# Substitutions in a nanobody against a DUF440 family protein

Our target is a DUF440 family protein: MSVNIDLAFTVTDVADEAQALDIVRALEELLREENILPQVSLGVARDDDGAYFVSGESDFPLGISRFYLWRPHFEGLFAMTVEEVAADAKPKIDWGYPDEEY

We start from this nanobody, numbered sequentially along its chain: EVQLVESGGGLVKPGGSLRLSCAASGFTYRIKTMAWFRQAPGKEREFVSAIFGRTKELYADSVKGRFTISRDNAKNSLYLQMNSLRAEDTAVYYCAAASTPWGSLAEEDFGVWGQGTLVTVSS

Structure prediction before any mutation:
Amino acid sequence: MSVNIDLAFTVTDVADEAQALDIVRALEELLREENILPQVSLGVARDDDGAYFVSGESDFPLGISRFYLWRPHFEGLFAMTVEEVAADAKPKIDWGYPDEEY
Amino acid sequence: EVQLVESGGGLVKPGGSLRLSCAASGFTYRIKTMAWFRQAPGKEREFVSAIFGRTKELYADSVKGRFTISRDNAKNSLYLQMNSLRAEDTAVYYCAAASTPWGSLAEEDFGVWGQGTLVTVSS
């Protein structure tokens, strides 16, 4: 049984554009391995001071089987993926539950 | 297609507050980044505040600490709480949206715009 969820995330405290792009590539691989890459848009963003960060969001609610088992697994992989590329970067995931927002 | 409609503008004295609203309609799932811009008479339109991907709030230095951006996903609405208003905040305020959760704060990255709502800060 699957749960509809919204996935959004940022990675901040990124040193430069090259590191941001490396983080994007690593996160794309994770999303591909988890079979959700075609449903998630992500890329490099710039703030008003010109600092780079990574931002991503699901295009539509994702249907995730056994979501409560999957969520901690994915969160752990996400954090580890970012840490391996950028030890000082700060990942943040924001989950939405559209089925519960009525 | 997506439509944006701003409201909440008006006349306010220096030091006062206003809350702007932007209602989104249509294919709102395609809205990933939302922003406020403003244009004072005789000036170029400038960035005010944005939310990237529902998780990152950004502010121009001139409004930081005085303005708060927020988004209500259930109502498909964007808000700008403006406190400690100054004469230099007088402008037409525009709501804008982009279909990606990434990119820059340049006007060109925003494909959908509202009609604007006038804010006048005057004694």
């Amino acid at each position: 049984m699957s749960v509809n969820i919204d996935l959004a995330f940022t990675v901040t405290d990124v040193a430069d554009e090259a590191q941001a792009l490396d983080i994007v590539r690593a996160l794309e691989e994770l999303l591909r391995e988890e079979n959700i890459l075609p449903q998630v848009s992500l890329g490099v963003a710039r703030d008003d001071d010109g600092a780079y960060f990574v931002s991503g969001e699901s295009d539509f609610p994702l249907g995730i089987s056994r979501f409560y088992l999957w969520r901690p697994h994915f969160e752990g992989l996400f954090a580890m993926t970012v840490e391996e590329v950028a030890a000082d970067a700060k990942p943040k995931i924001d989950w939405g539950y559209p089925d519960e927002e009525y | 297609e997506v439509q944006l409609v701003e409201s909440g503008g008006g006349l306010v004295k220096p030091g006062g507050s206003l809350r702007l609203s932007c209602a989104a309609s249509g294919f709102t799932y395609r809205i990933k980044t939302m922003a406020w811009f403003r244009q004072a008479p005789g000036k170029e339109r400038e960035f005010v505040s944005a939310i990237f991907g529902r998780t990152k709030e950004l502010y121009a230095d001139s409004v930081k600490g005085r303005f708060t951006i927020s988004r209500d996903n259930a109502k498909n609405s964007l808000y700008l709480q403006m406190n400690s208003l100054r004469a230099e905040d007088t402008a037409v305020y525009y709501c804008a949206a982009a279909s990606t959760p990434w990119g820059s704060l340049a006007e060109e990255d925003f494909g959908v715009w509202g009609q604007g709502t006038l804010v006048t800060v005057s004694s």

Every structure and outcome here is a computational prediction, and none comes from an assay.

## Round 1: R54->K/W102->T

Should the binder carry R54->K/W102->T, its predicted affinity falls. In the starting design, our first baseline, CDR2's R54 forms salt bridges with target D6 and E57, while CDR3's W102 rests on target L42 and G43 and hydrogen-bonds to the L42 backbone. Lysine keeps the charge and threonine gives up the ring, but the variant has no reliable pose, and we cannot blame either substitution alone.

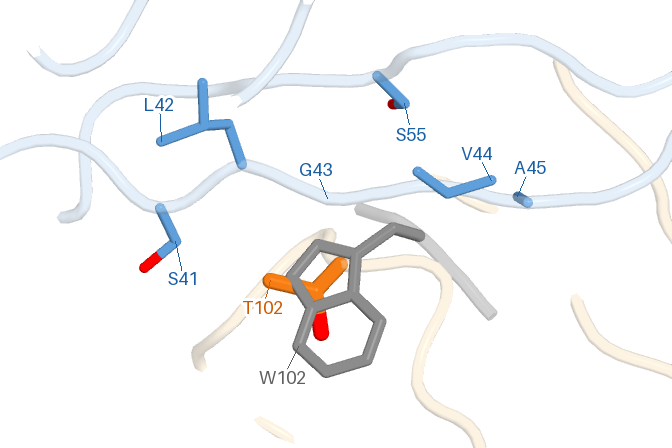
W102->T beside target L42 and G43, with the old side chain gray, the new one orange and target residues blue. Here and below, any dashes link polar atoms that lie close in one sampled model; some don't hold up in repeat predictions, and the text doesn't count them.

## Round 2: G53->L

Judged against the baseline, the G53->L variant's modelled hold is looser. Binder G53, in CDR2, only grazes target S55 and E57. With leucine, the complex cannot be placed with confidence. Perhaps a branched, greasy side chain is too much for this polar spot.

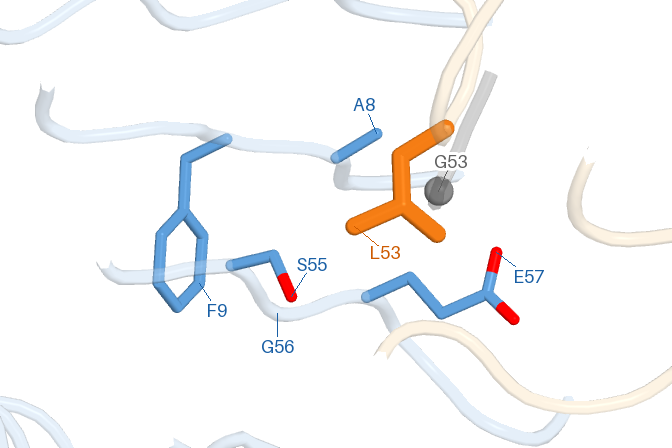
G53->L near target S55, G56 and E57.

## Round 3: Y59->K/P101->Y

What Y59->K/P101->Y does to predicted binding is weaken it. Binder Y59 hardly reaches target D48, whereas P101 lies against target S41, S55, G56 and E57 and makes a backbone hydrogen bond to S55. We might suspect the loss of that compact proline, but two things change together and the new pose is uncertain.

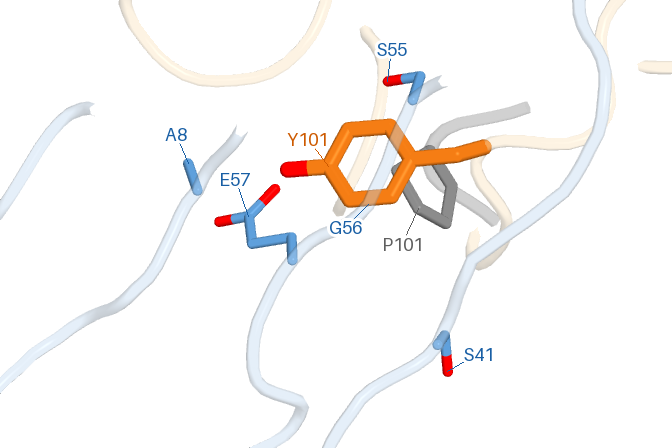
P101->Y, laid onto the baseline's pose, with target S41 and S55 to E57.

## Round 4: Y59->H

The Y59->H variant is expected to bind about equally well. Histidine, like tyrosine, merely brushes target D48, which suggests that little rides on the choice between these rings. We keep the baseline.

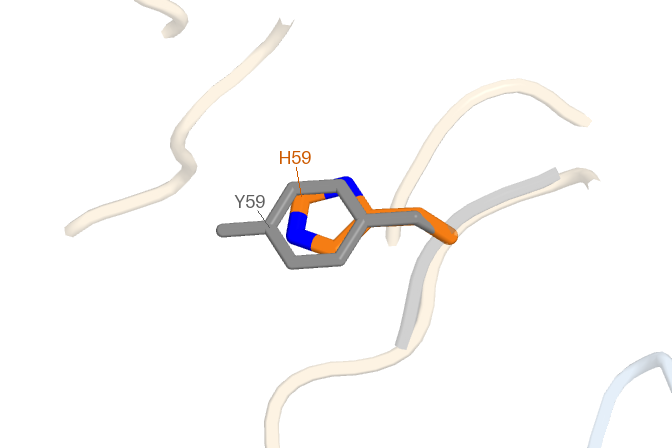
Y59->H, with no target residue close enough to draw.

## Round 5: W102->I/G103->D

Give the binder W102->I/G103->D, and its computed affinity drops. Next to W102's contacts with target L42 and G43, binder G103 hydrogen-bonds, backbone to backbone, with target V44 and R46. No dependable pose emerges. Losing the aromatic ring could hurt, as could putting a charged side chain against that strand.

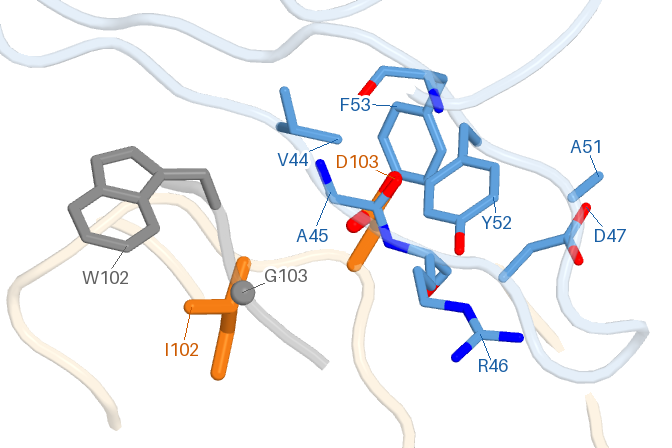
W102->I/G103->D, laid onto the baseline's pose, with target V44 to D47 and F53.

## Round 6: G103->F

Against the baseline, G103->F has a looser predicted grip. Here the glycine changes alone, and the binding geometry becomes unclear. Glycine can approach closely and adopt backbone angles that other residues resist, and its pairing with target V44 and R46 may depend on that.

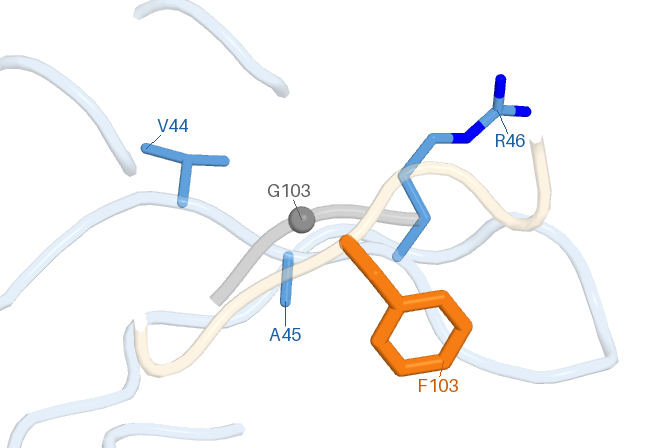
G103->F beside target V44, A45 and R46.

## Round 7: G53->V

The effect of G53->V is to weaken modelled binding. Glycine's light touch on target S55 and E57 gives way to a pose we cannot trust. Valine is smaller than leucine, but it too brings bulk with no side-chain hydrogen bond to offer, a plausible reason for both results.

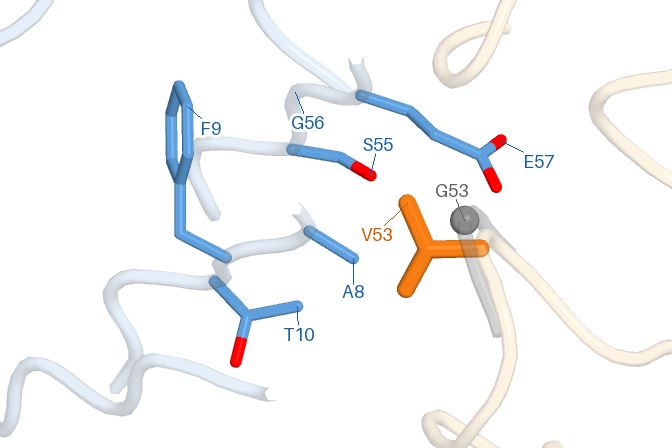
G53->V near target A8 to T10 and S55 to E57.

## Round 8: T55->I/L58->I

The T55->I/L58->I variant is predicted to bind far better, and it becomes our baseline. In CDR2, T55 meets target A8 and D94, and I55 extends that contact to F9 and T10. Binder I58 keeps leucine's contacts with target D47 and F53 and adds D48.

Nearby, binder R54 gains a salt bridge with target D94, and binder K56 gains one with target D47. Binder D61 also no longer sits near the like charge of target D49. Broader packing and better charge pairing probably both contribute, though we cannot divide the credit between the substitutions.

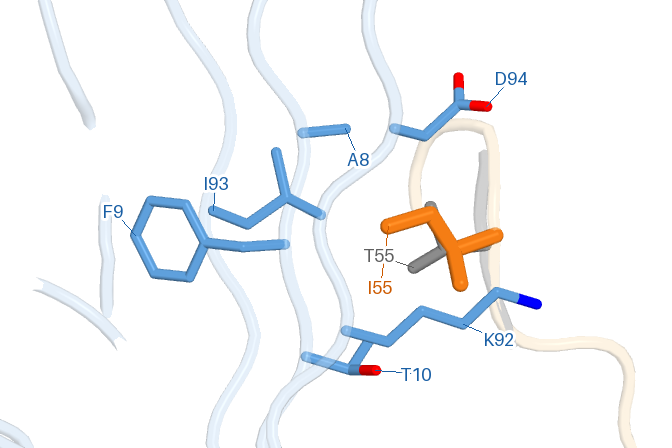
T55->I with target A8, F9, T10 and D94.

## Round 9: K56->N

Should the binder take K56->N, its predicted affinity falls steeply. Binder K56 pairs with target D47 and lies against target F53. Asparagine is short and neutral, so it cannot form the salt bridge and may miss the ring, though we have no firm pose to check.

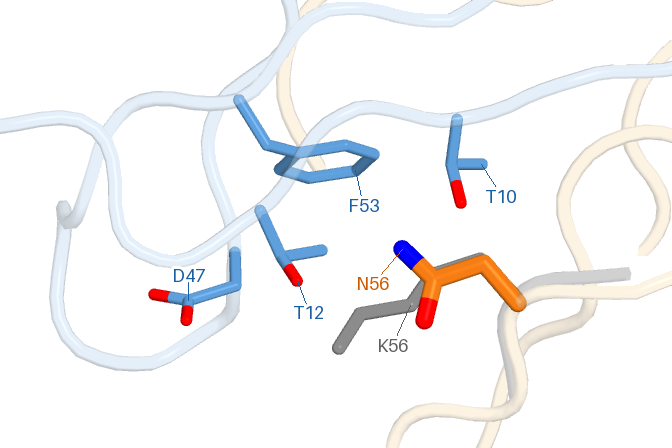
K56->N with target T12, D47 and F53.

## Round 10: G103->F

Judged against the present baseline, G103->F has a much looser computed hold. The glycine still pairs with the backbone of target V44 and R46, and phenylalanine again leaves no convincing pose. The improved CDR2 apparently cannot compensate.

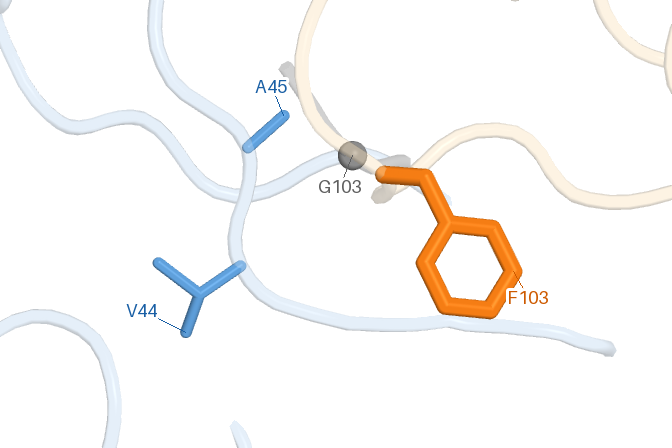
G103->F beside target V44 and A45.

## Round 11: I58->K

What I58->K does to predicted binding is weaken it greatly. Binder I58 touches target D47, D48 and F53, so you might think a positive charge would suit those aspartates. Yet the variant finds no credible pose. We can infer that nonpolar packing is worth more here than an extra charge.

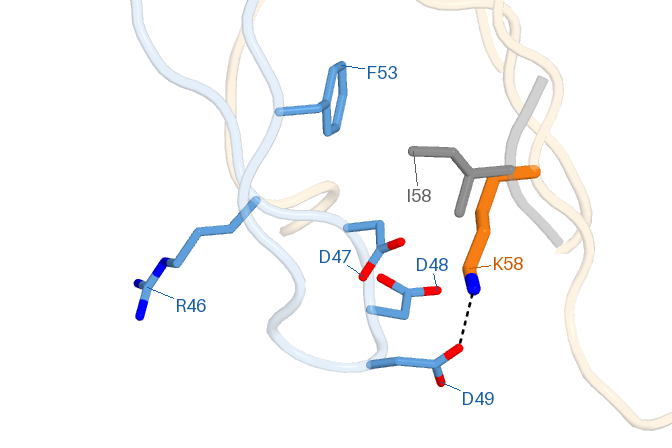
I58->K with target D47, D48, D49 and F53.

## Round 12: W102->F

The W102->F variant is expected to bind better, and we carry it forward. In the baseline, W102 lies on target L42 and G43, now without its earlier hydrogen bond. Phenylalanine keeps both contacts and adds target S41. The smaller flat ring seems to sit more comfortably on this strand, where a glycine leaves the surface open.

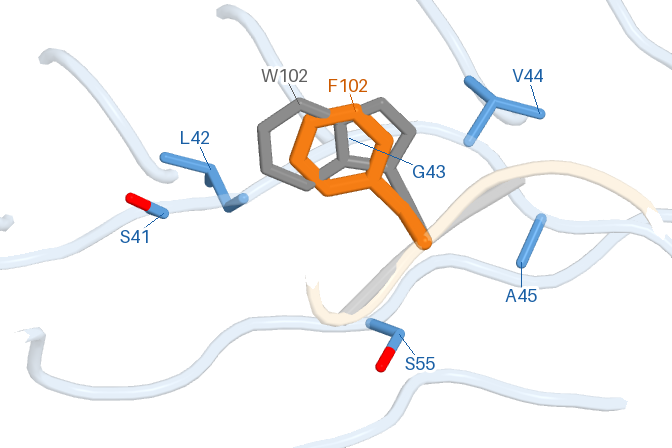
W102->F with target S41, L42 and G43.

## Round 13: K32->R/G103->N

With K32->R/G103->N, modelled affinity drops sharply. K32, in CDR1, rests against target D59 and hydrogen-bonds to the backbone of target S58 and D59, while binder G103 pairs with target V44 and R46. The new arrangement is unresolved. Earlier rounds make the glycine's loss a suspect, but we cannot judge the arginine separately.

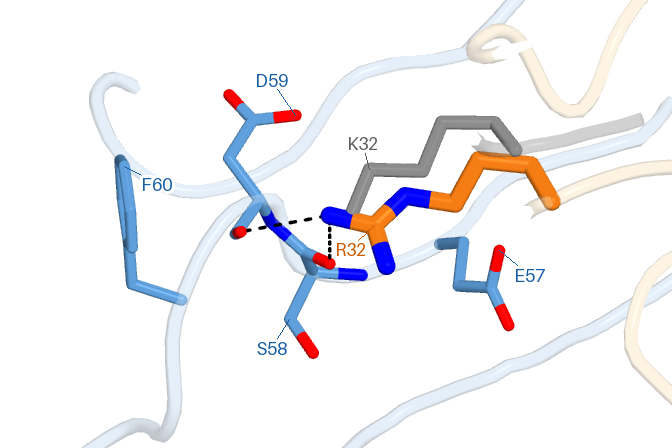
K32->R near target E57, S58, D59 and F60.

## Round 14: I55->Y

Compared with the baseline, I55->Y has a looser predicted hold. Binder I55 contacts target F9, T10, K92 and D94. Tyrosine trades F9 for A8 and adds hydrogen bonds to target T10 and to the backbone of T10 and K92. These contacts do not explain the decline, and they remind us that extra hydrogen bonds need not help.

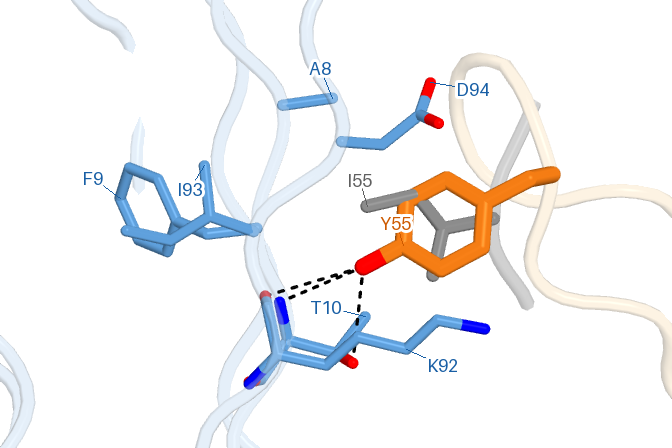
I55->Y with target A8 to T10 and K92 to D94.

## Round 15: I55->Q

I55->Q weakens computed binding. Glutamine only skims target K92 and D94 and loses isoleucine's packing on target F9 and T10. Taken with threonine and tyrosine, this suggests that the patch prefers a compact, fully nonpolar side chain.

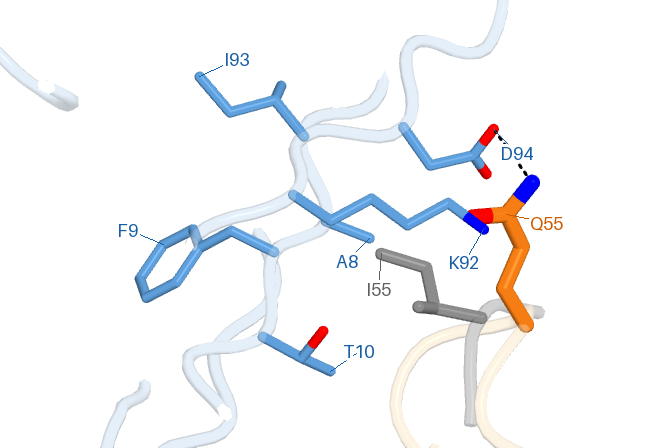
I55->Q with target F9, T10, K92 and D94.

## Round 16: G53->S

The G53->S variant is predicted to bind better, and it becomes the baseline. Where glycine scarcely reaches target E57, serine hydrogen-bonds to target S55 and the backbone of target G56. Binder R54 also regains a salt bridge with target E57. Unlike leucine and valine, serine appears small enough to fit and polar enough to use the partners on offer.

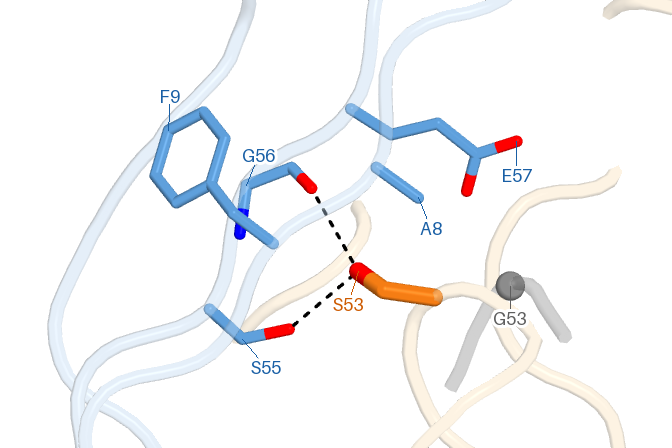
G53->S with target S55, G56 and E57.

## Round 17: P101->G

Should the binder carry P101->G, its expected affinity falls a long way. Glycine keeps the backbone hydrogen bond to target S55 but loses proline's packing on target S41, G56 and E57. Binder S53 also loses its bond to target G56. The proline ring probably both fills space and steadies CDR3.

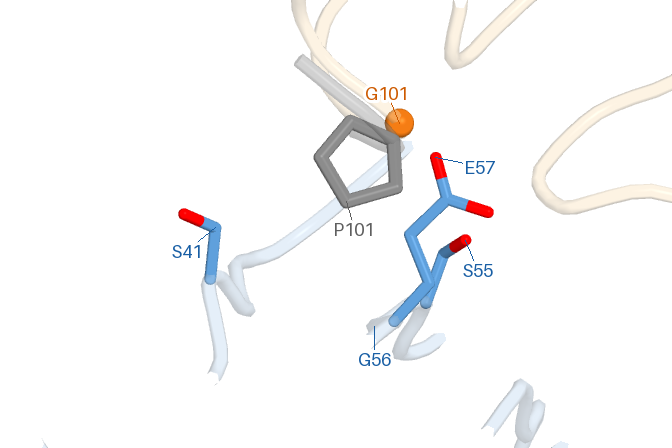
P101->G with target S41, S55, G56 and E57.

## Round 18: G103->A

Judged against the baseline, the G103->A variant's modelled grip is looser. The backbone hydrogen bonds to target V44 and R46 disappear, leaving a faint contact with target A45, and binder K32 loses a salt bridge with target E57. Even a methyl group seems enough to disrupt the pairing.

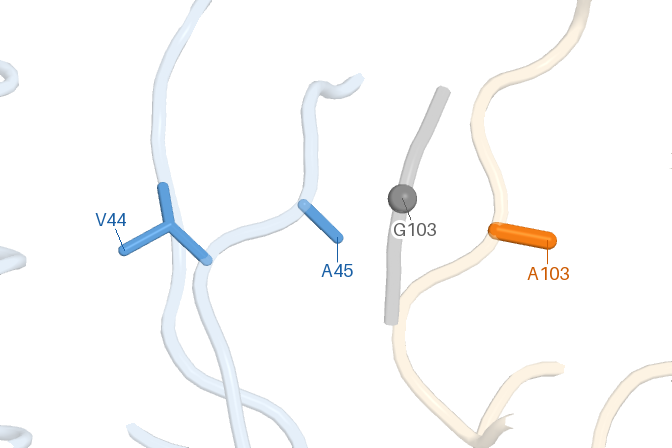
G103->A beside target V44 and A45.

## What this target wants from a binder

The best design of the series carries G53->S/T55->I/L58->I/W102->F. It is predicted to bind far better than the start, and its interface is modelled with confidence.

Here is its sequence: EVQLVESGGGLVKPGGSLRLSCAASGFTYRIKTMAWFRQAPGKEREFVSAIFSRIKEIYADSVKGRFTISRDNAKNSLYLQMNSLRAEDTAVYYCAAASTPFGSLAEEDFGVWGQGTLVTVSS

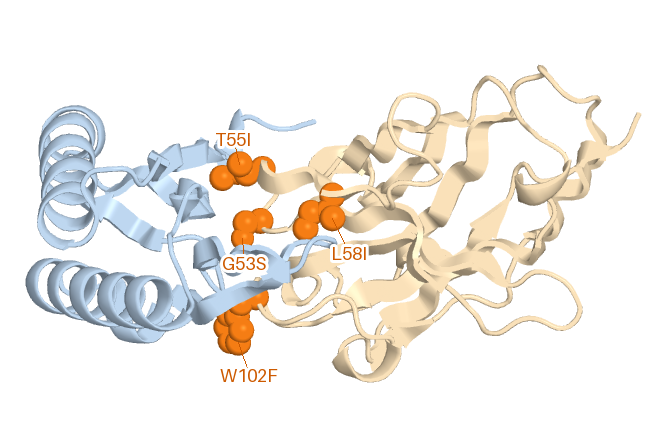
The final complex, with the target pale blue, the binder pale orange and the side chains of G53->S/T55->I/L58->I/W102->F as orange spheres.

In CDR3, the predictions favor a close fit to the target's strands: proline at 101, phenylalanine at 102 over target S41 to G43, and glycine at 103 for backbone pairing with target V44 and R46.

In CDR2, they favor a small hydrogen-bonding serine at 53 and isoleucines at 55 and 58, whose gain we see only as a pair. Positive side chains at 54 and 56 meet the target's acidic E57, D94 and D47. In CDR1, K32 holds the backbone of target S58 and D59, though it is never varied alone.

The predictions argue against any side chain at binder position 103, glycine at 101, branched hydrophobic residues at 53, tyrosine or glutamine at 55, a short neutral residue at 56, and lysine at 58, however acidic its surroundings.